Designing an antibody against a COQ10 START domain protein

The target, a coenzyme Q-binding COQ10 START domain protein from Chloroflexota: MKTVEVTVDIKAPLDVVLREISEYTHPPILHKSVIKSVQVLEDKDNVSIALWRLKVLGFTRTAKQKQTVMPPDKMTNETIGGFARGTLESTFLYETDGGTKIVDRIEIRVPRWGKLLEIPVAWYTKRLTMGILLDHKRDLESRYS

The starting antibody Fv: VH: EVQLVESGGGLVQPGGSLRLSCAASGFTFSDAYMHWVRQAPGKGLEWVGLILMSGTLLIYDPKFQDRATISADNSKNTAYLQMNSLRAEDTAVYYCAREDGYDFPYWGQGTLVTVSS VL: DIQMTQSPSSLSASVGDRVTITCRASRDSISGPNWYQQKPGKAPKVLIYYTNRIHEGVPSRFSGSGSGTDYTLTISSLQPEDFATYYCLQVHNSRRTFGQGTKVEIK

Structure prediction before any mutation:
Amino acid sequence: MKTVEVTVDIKAPLDVVLREISEYTHPPILHKSVIKSVQVLEDKDNVSIALWRLKVLGFTRTAKQKQTVMPPDKMTNETIGGFARGTLESTFLYETDGGTKIVDRIEIRVPRWGKLLEIPVAWYTKRLTMGILLDHKRDLESRYS
Amino acid sequence: EVQLVESGGGLVQPGGSLRLSCAASGFTFSDAYMHWVRQAPGKGLEWVGLILMSGTLLIYDPKFQDRATISADNSKNTAYLQMNSLRAEDTAVYYCAREDGYDFPYWGQGTLVTVSS
Amino acid sequence: DIQMTQSPSSLSASVGDRVTITCRASRDSISGPNWYQQKPGKAPKVLIYYTNRIHEGVPSRFSGSGSGTDYTLTISSLQPEDFATYYCLQVHNSRRTFGQGTKVEIK
């Protein structure tokens, strides 16, 4: 198991940032190169389950994720089925002088037969995650400021 | 100028089906989030669901998930709501609305659906 | 399921009065609601988004506030054209949930 961490500063209030990164309506537009589609299977009480179709290294992969939002400043996304099952993403928000700092920590699980790929997978995950967070930064800062 | 026009409402018998249309103009259609909202006579607003017009996102309120189908035809700049197994409590004005960021600044005029024997 | 409860369900007020409408979420909201105005026979119109941000063209007498589960729409000086029903709308993950509405009548 390998952990990667990505940090981004966004010039928007913490609650606005949490709403934007936890909702499902913007990701297909903001992240067209990565997200092919999303189907929300269940959504109750800050916990949701969705089926994501993602483009990973030229291939479309399906992952079932359980998202838990813990207001005011935290959420998790656990892959409970499909591609990368067992991966846990923990997202932490902190107030700053001009906005919000996001610390996104991803615990990556690869199958035993893919263990030699752990470092390349971690690098790719970090790059994708940074791209996703920068898309949110650009969108929020254009709308909020 | 953004314009949304609903159509397809009317009188339907219980157990029947209806397909509502929302014709859109004045914006880039494939990147639009289109919502369906209904309002029973004398009652409040009730969200039915949404579609990203490119077809990559489709979300329903669970209350409608088993009997509503939202779809889009980008060649006609039109979103659709198909309702099946209609009941008297489905009598309402049905609106389509375009999301612009976090709010719904653009609404159609609504189309009335009456479910009555 | 998250529910949005508005209070009061209706009120009567005079021109110039300060009117306050509350919207309470049944559980912690991720962020605050949008607010909509609807006049009889018309589609709703957006007033406020992200709790307190006034939509373009909306008069400054409208304001929003709140945090956690409790949010407020305030009309600082009620005008005759403000006779309408007001709705809060919460965005929660994939859901949009309207409050039941508050009817404002002018005496």
């Amino acid at each position: 198991m390998k952990t990667v961490e990505v940090t981004v500063d966004i010039k928007a209030p913490l609650d606005v940032v949490l709403r934007e990164i936890s909702e499902y309506t913007h990701p297909p537009i903001l992240h067209k190169s990565v997200i092919k589609s999303v189907q929300v299977l269940e959504d109750k009480d800050n916990v949701s389950i969705a089926l994501w179709r993602l483009k990973v290294l030229g291939f479309t992969r399906t992952a079932k994720q359980k998202q838990t939002v813990m207001p005011p400043d935290k959420m998790t996304n656990e892959t409970i089925g499909g591609f990368a099952r067992g991966t846990l993403e923990s997202t932490f928000l902190y107030e700053t002088d001009g906005g919000t700092k996001i610390v996104d920590r991803i615990e990556i699980r690869v199958p035993r037969w893919g263990k030699l790929l752990e470092i390349p997978v971690a690098w790719y995950t970090k790059r994708l995650t940074m791209g996703i967070l920068l898309d949110h930064k650009r969108d929020l800062e254009s709308r909020y400021s | 100028e953004v314009q949304l026009v609903e159509s397809g409402g009317g009188l339907v018998q219980p157990g029947g089906s209806l397909r509502l249309s929302c014709a859109a103009s004045g914006f880039t259609f494939s990147d639009a989030y289109m919502h369906w909202v209904r309002q029973a006579p004398g009652k409040g607003l009730e969200w039915v669901g949404l579609i990203l017009m490119s077809g990559t996102l489709l979300i329903y309120d669970p209350k409608f998930q088993d009997r509503a189908t939202i779809s889009a035809d980008n060649s006609k700049n039109t979103a659709y709501l198909q309702m099946n197994s209609l009941r008297a409590e489905d009598t309402a004005v049905y609106y389509c609305a375009r999301e612009d960021g976090y709010d719904f600044p653009y609404w159609g005029q609504g189309t009335l659906v009456t479910v009555s024997s | 399921d998250i529910q949005m409860t508005q209070s009061p369900s209706s009120l009567s007020a005079s021109v110039g009065d300060r009117v306050t409408i509350t919207c309470r979420a049944s559980r912690d909201s991720i962020s605050g609601p949008n607010w909509y105005q609807q006049k009889p026979g018309k589609a709703p119109k957006v007033l406020i988004y992200y709790t307190n941000r006034i939509h373009e063209g909306v008069p400054s007498r409208f304001s929003g506030s709140g945090s956690g589960t409790d949010y407020t729409l305030t009309i600082s000086s009620l005008q005759p054209e403000d006779f309408a029903t007001y709705y809060c709308l919460q965005v929660h993950n994939s859901r949009r949930t309207f409050g039941q509405g508050t009817k404002v009548e002018i005496k």

The site includes a target helix carrying Arg19 and Glu20, the stretch from Glu23 to Ile29, an acidic patch at Asp43 and Asp45, and Tyr144 near the C-terminus. Antibody residues are always marked heavy or light, all others are the target's, and numbering is sequential along each chain. Structures and outcomes alike come from a prediction model, not from measurement, so real binding may differ. Each candidate is compared with the parent sequence, the best design so far.

With heavy G101D, predicted affinity falls sharply. The backbone of heavy Gly101 in CDR-H3 hydrogen-bonds to His26, whereas the mutant cannot be placed reliably. Aspartate may be too bulky or too charged for this spot.

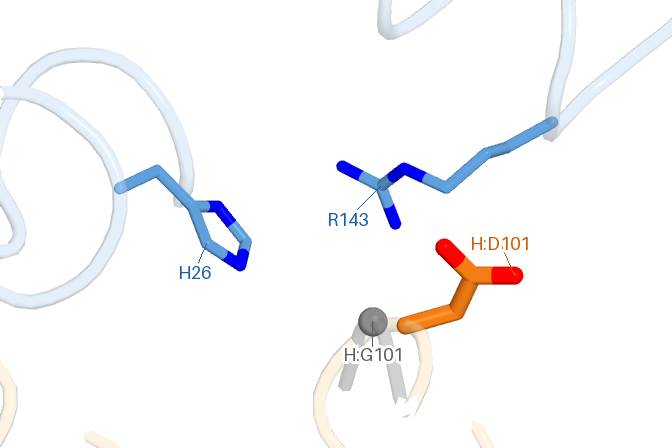
Heavy G101D overlaid on the parent's pose near His26 and Arg143, with the old side chain gray, the new one orange and target residues blue. The close-ups each come from a single predicted structure, whose polar contacts are dashed; some don't hold up in repeat predictions, and the text doesn't count them.

Light Y50Q is expected to hurt badly. In CDR-L2, light Tyr50 lies against Val16, Arg19 and Tyr144 and hydrogen-bonds to Glu20. Glutamine yields no dependable complex, suggesting that a polar tip cannot substitute for the broad ring.

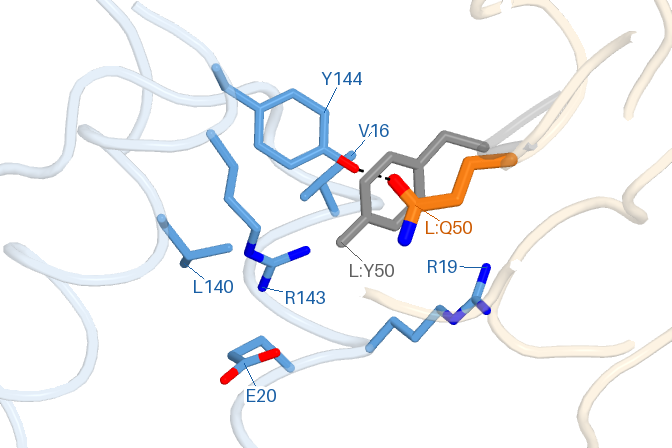
Light Y50Q beside Val16, Arg19, Glu20 and Tyr144.

Heavy T56A raises predicted affinity and joins the parent sequence. Both side chains at this CDR-H2 position touch Ser37, and the main-chain hydrogen bond to Val38 persists, so threonine's hydroxyl seems unnecessary. Farther off, light Val91 gains contact with Glu23 and light His92 leaves Asn46, but the contacts do not clearly explain the gain.

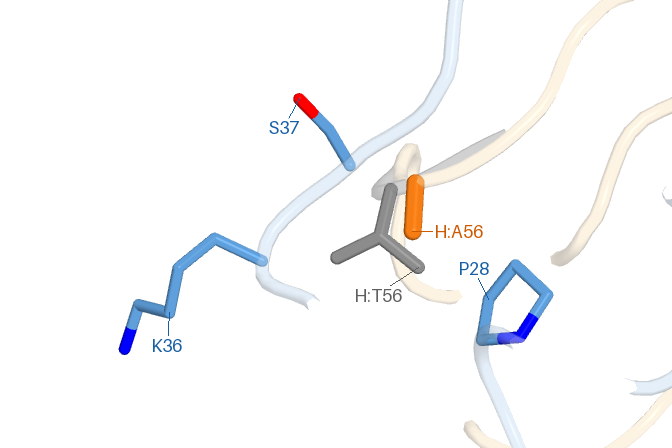
Heavy T56A near Pro28, Lys36 and Ser37.

Predicted affinity falls with light I30L, in CDR-L1. Leucine meets Leu18, Arg19 and Val69 just as isoleucine does, yet nearby light Gly32 loses its backbone hydrogen bond to Arg19, and some distant packing goes too. Moving the side chain's branch point may shift the loop.

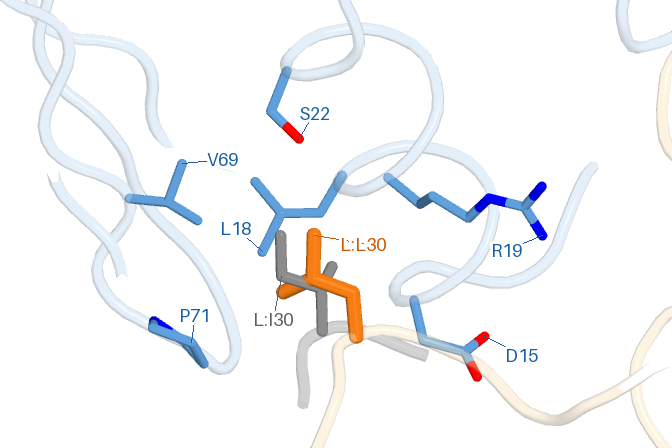
Light I30L among Leu18, Arg19 and Val69.

Heavy Y33N brings a steep drop in predicted affinity. Heavy Tyr33 in CDR-H1 rests on Thr25 and Ile29 and hydrogen-bonds to the Thr25 backbone. No trustworthy pose emerges with asparagine, which is probably too short for either job.

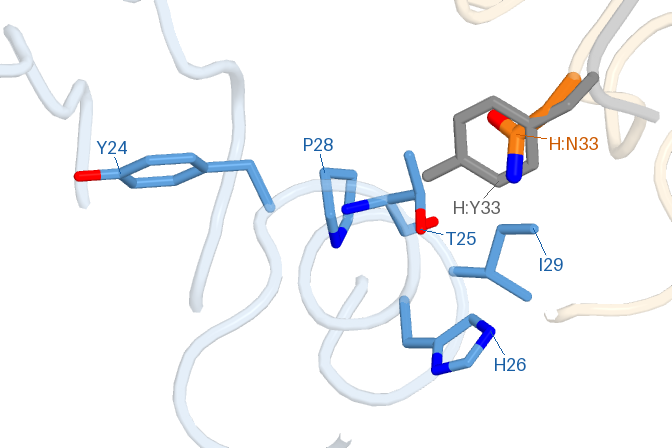
Heavy Y33N overlaid on the parent's pose near Thr25 and Ile29.

Light S94K is also expected to hurt severely. Light Ser94 in CDR-L3 sits against Tyr24 and hydrogen-bonds to its backbone, while the lysine candidate has no reliable binding position. Acidic residues lie nearby, but there may be no room for a long side chain here.

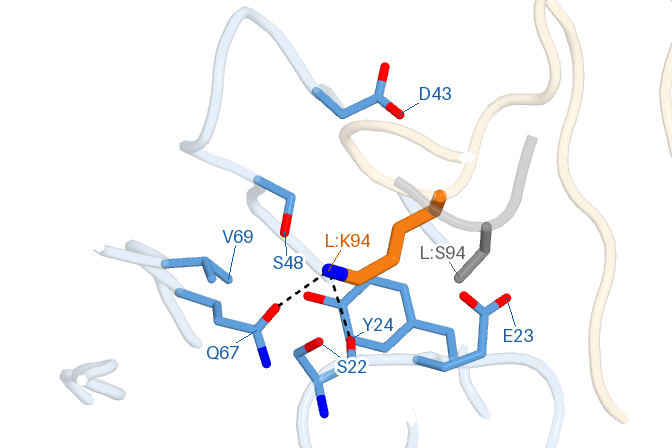
Light S94K near Glu23, Tyr24 and Asp43.

Combining light I30L, V91R and N93R leaves predicted affinity essentially unchanged, and the parent sequence stays. Light Leu30 keeps isoleucine's partners. In CDR-L3, light Arg91 gives up valine's contact with Glu23 and lies against the like-charged Arg19. Light Asn93 touches Asp43 and bonds to the Asp45 backbone, while arginine adds a salt bridge to Asp43 and reaches Ser22, Tyr24, Asn46 and Val47. Gains and costs may be cancelling.

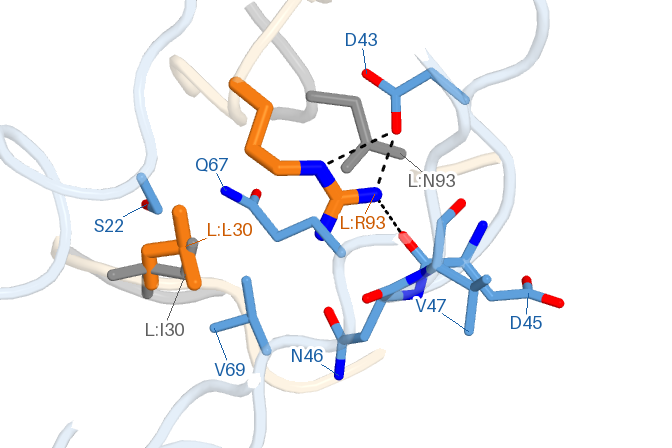
Light N93R and I30L with Ser22, Asp43, Asn46 and Val69.

Light R53Q lowers predicted affinity. Glutamine at this CDR-L2 position still touches Tyr144 but lacks arginine's hydrogen bond to it. Losing a long, positive side chain near the target's C-terminus may matter more than that particular bond.

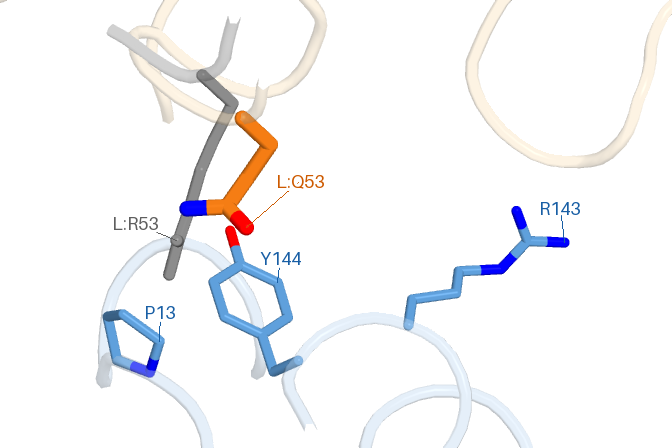
Light R53Q beside Arg143 and Tyr144.

Together, light R53K, V91R and N93R raise predicted affinity greatly, and all three enter the parent sequence. Light Lys53 loses the hydrogen bond to Tyr144 but keeps the contact and the charge. Light Arg91, though still close to Arg19, now hydrogen-bonds to it through the backbone and forms salt bridges with Glu20 and Glu23, which valine cannot do. Light Arg93 again bridges to Asp43 and spreads over Ser22, Tyr24, Asn46 and Val47. Elsewhere, light Ser31 bonds to Asp15 and light Gln90 to Arg19. Matching the target's acidic residues is a plausible cause, although no single mutation can take the credit.

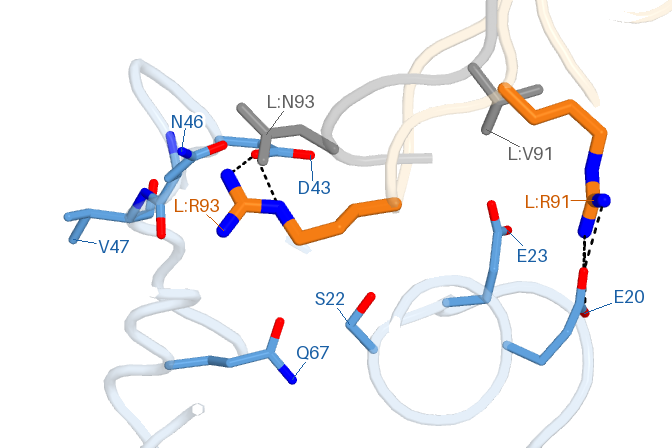
Light N93R and V91R among Glu20, Glu23, Asp43 and Asn46.

On this new parent sequence, light I30L is again expected to hurt. Leucine adds Pro71 to its usual partners, but the new bonds to Asp15 and Arg19 vanish, as does the packing of light Tyr50 on Glu20. This repeated cost suggests that leucine also held back the earlier triple mutant.

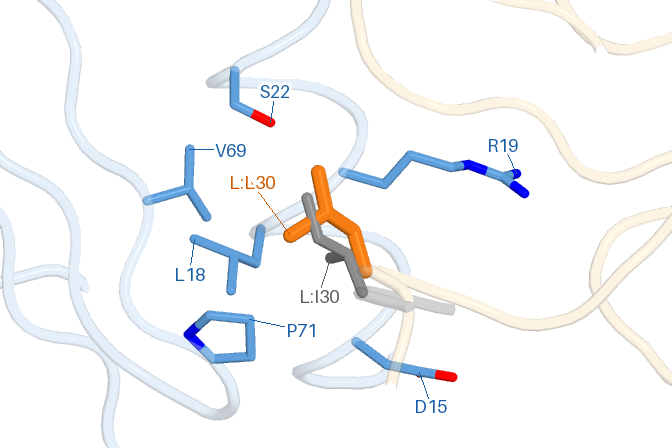
Light I30L with Leu18, Arg19, Val69 and Pro71.

Predicted affinity declines with light R96K. Light Arg96 in CDR-L3 forms a salt bridge with Glu23 and a hydrogen bond with Thr25, whereas lysine only grazes Thr25. The charge is the same, so arginine's reach and forked tip probably make the difference.

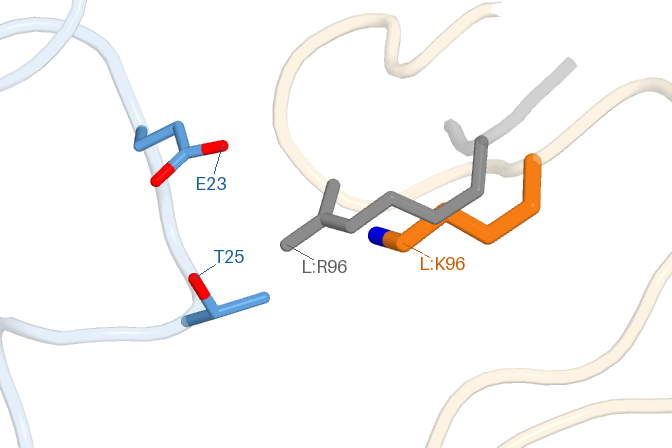
Light R96K beside Glu23 and Thr25.

A candidate carrying heavy Y102H with light Y49S and K53R is expected to bind less well. Heavy His102 in CDR-H3 keeps tyrosine's contact with Arg143 and adds hydrogen bonds to it and Glu20. At framework position light 49, serine loses tyrosine's faint contact with Arg143, while light Arg53 touches Tyr144 as lysine does. The light-chain bonds from light Ser31 to Asp15 and light Gln90 to Arg19 disappear, and the blame cannot be pinned on one mutation.

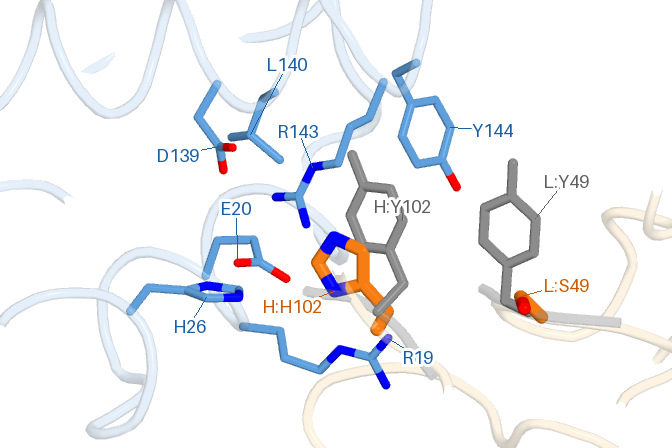
Heavy Y102H and light Y49S near Glu20, Arg143 and Tyr144.

Heavy D31M makes little difference to predicted affinity and is not kept. Methionine at this CDR-H1 position retains contact with Ile29 but gives up aspartate's salt bridge to Lys32. That bridge may be worth little, or nonpolar contact may compensate.

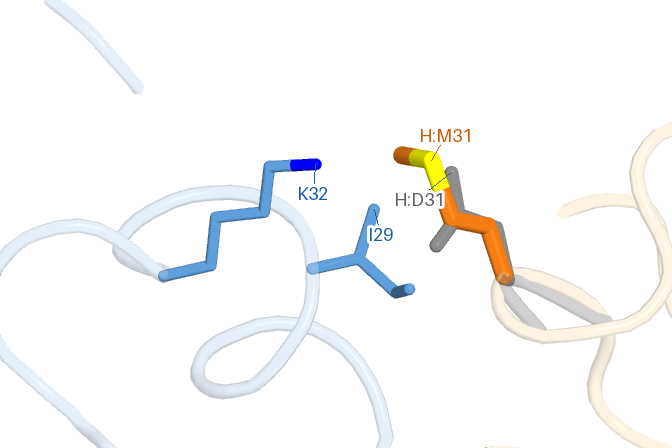
Heavy D31M beside Ile29 and Lys32.

Heavy Y102F weakens predicted binding. Either ring lies against Arg143, and light Tyr50 even gains a hydrogen bond to that residue, so the contacts leave the loss unexplained. Tyrosine's hydroxyl may suit these polar surroundings.

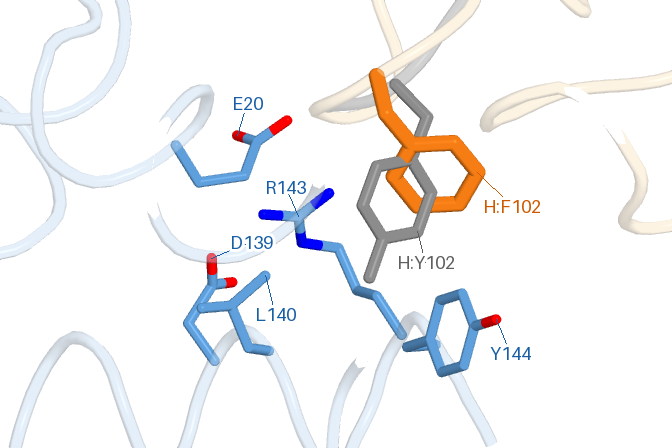
Heavy Y102F near Glu20, Asp139 and Arg143.

Predicted affinity rises with light H92L, which is carried forward. Histidine at this CDR-L3 position hydrogen-bonds to Asn46, whereas leucine merely brushes Glu23 and Asp43. However, light Arg93 gains a main-chain hydrogen bond with Tyr24, and light Asp1 reaches Lys44, albeit near the like-charged Asp45. The benefit may therefore be indirect, through a better-seated loop.

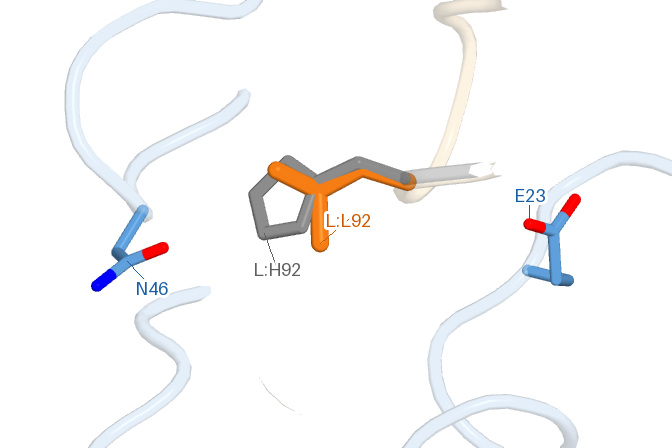
Light H92L near Glu23 and Asn46.

The best design overall carries heavy T56A and light R53K, V91R, H92L and N93R. Its interface is confidently modelled, and its predicted affinity is far above that of the start.

Its sequence: VH: EVQLVESGGGLVQPGGSLRLSCAASGFTFSDAYMHWVRQAPGKGLEWVGLILMSGALLIYDPKFQDRATISADNSKNTAYLQMNSLRAEDTAVYYCAREDGYDFPYWGQGTLVTVSS VL: DIQMTQSPSSLSASVGDRVTITCRASRDSISGPNWYQQKPGKAPKVLIYYTNKIHEGVPSRFSGSGSGTDYTLTISSLQPEDFATYYCLQRLRSRRTFGQGTKVEIK

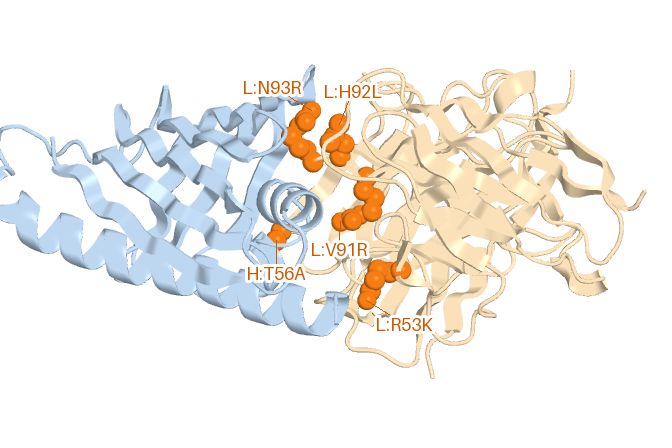
The final complex, with the target pale blue, the antibody pale orange and the mutated side chains as orange spheres.

For this target, the predictions favor a positively charged CDR-L3: arginine at light 96 for Glu23 and Thr25 and, as part of a combination, arginines at light 91 and 93 for Glu20, Glu23 and Asp43. Between these two, light 92 does better as leucine than histidine. The models also prefer tyrosines at heavy 33 against Thr25 and Ile29, at light 50 against Val16, Glu20 and Tyr144, and at heavy 102 against Arg143, where the final pose adds a hydrogen bond to Asp139. Isoleucine suits light 30, and a positive side chain suits light 53 beside Tyr144.

Small residues are favored at heavy 56, heavy 101 and light 94, while heavy 31 tolerates aspartate or methionine. The predictions argue against long or charged replacements at heavy 101 and light 94, and against trading the tyrosine rings for amides. Even the conservative swaps to leucine at light 30, lysine at light 96 and phenylalanine at heavy 102 are expected to cost affinity.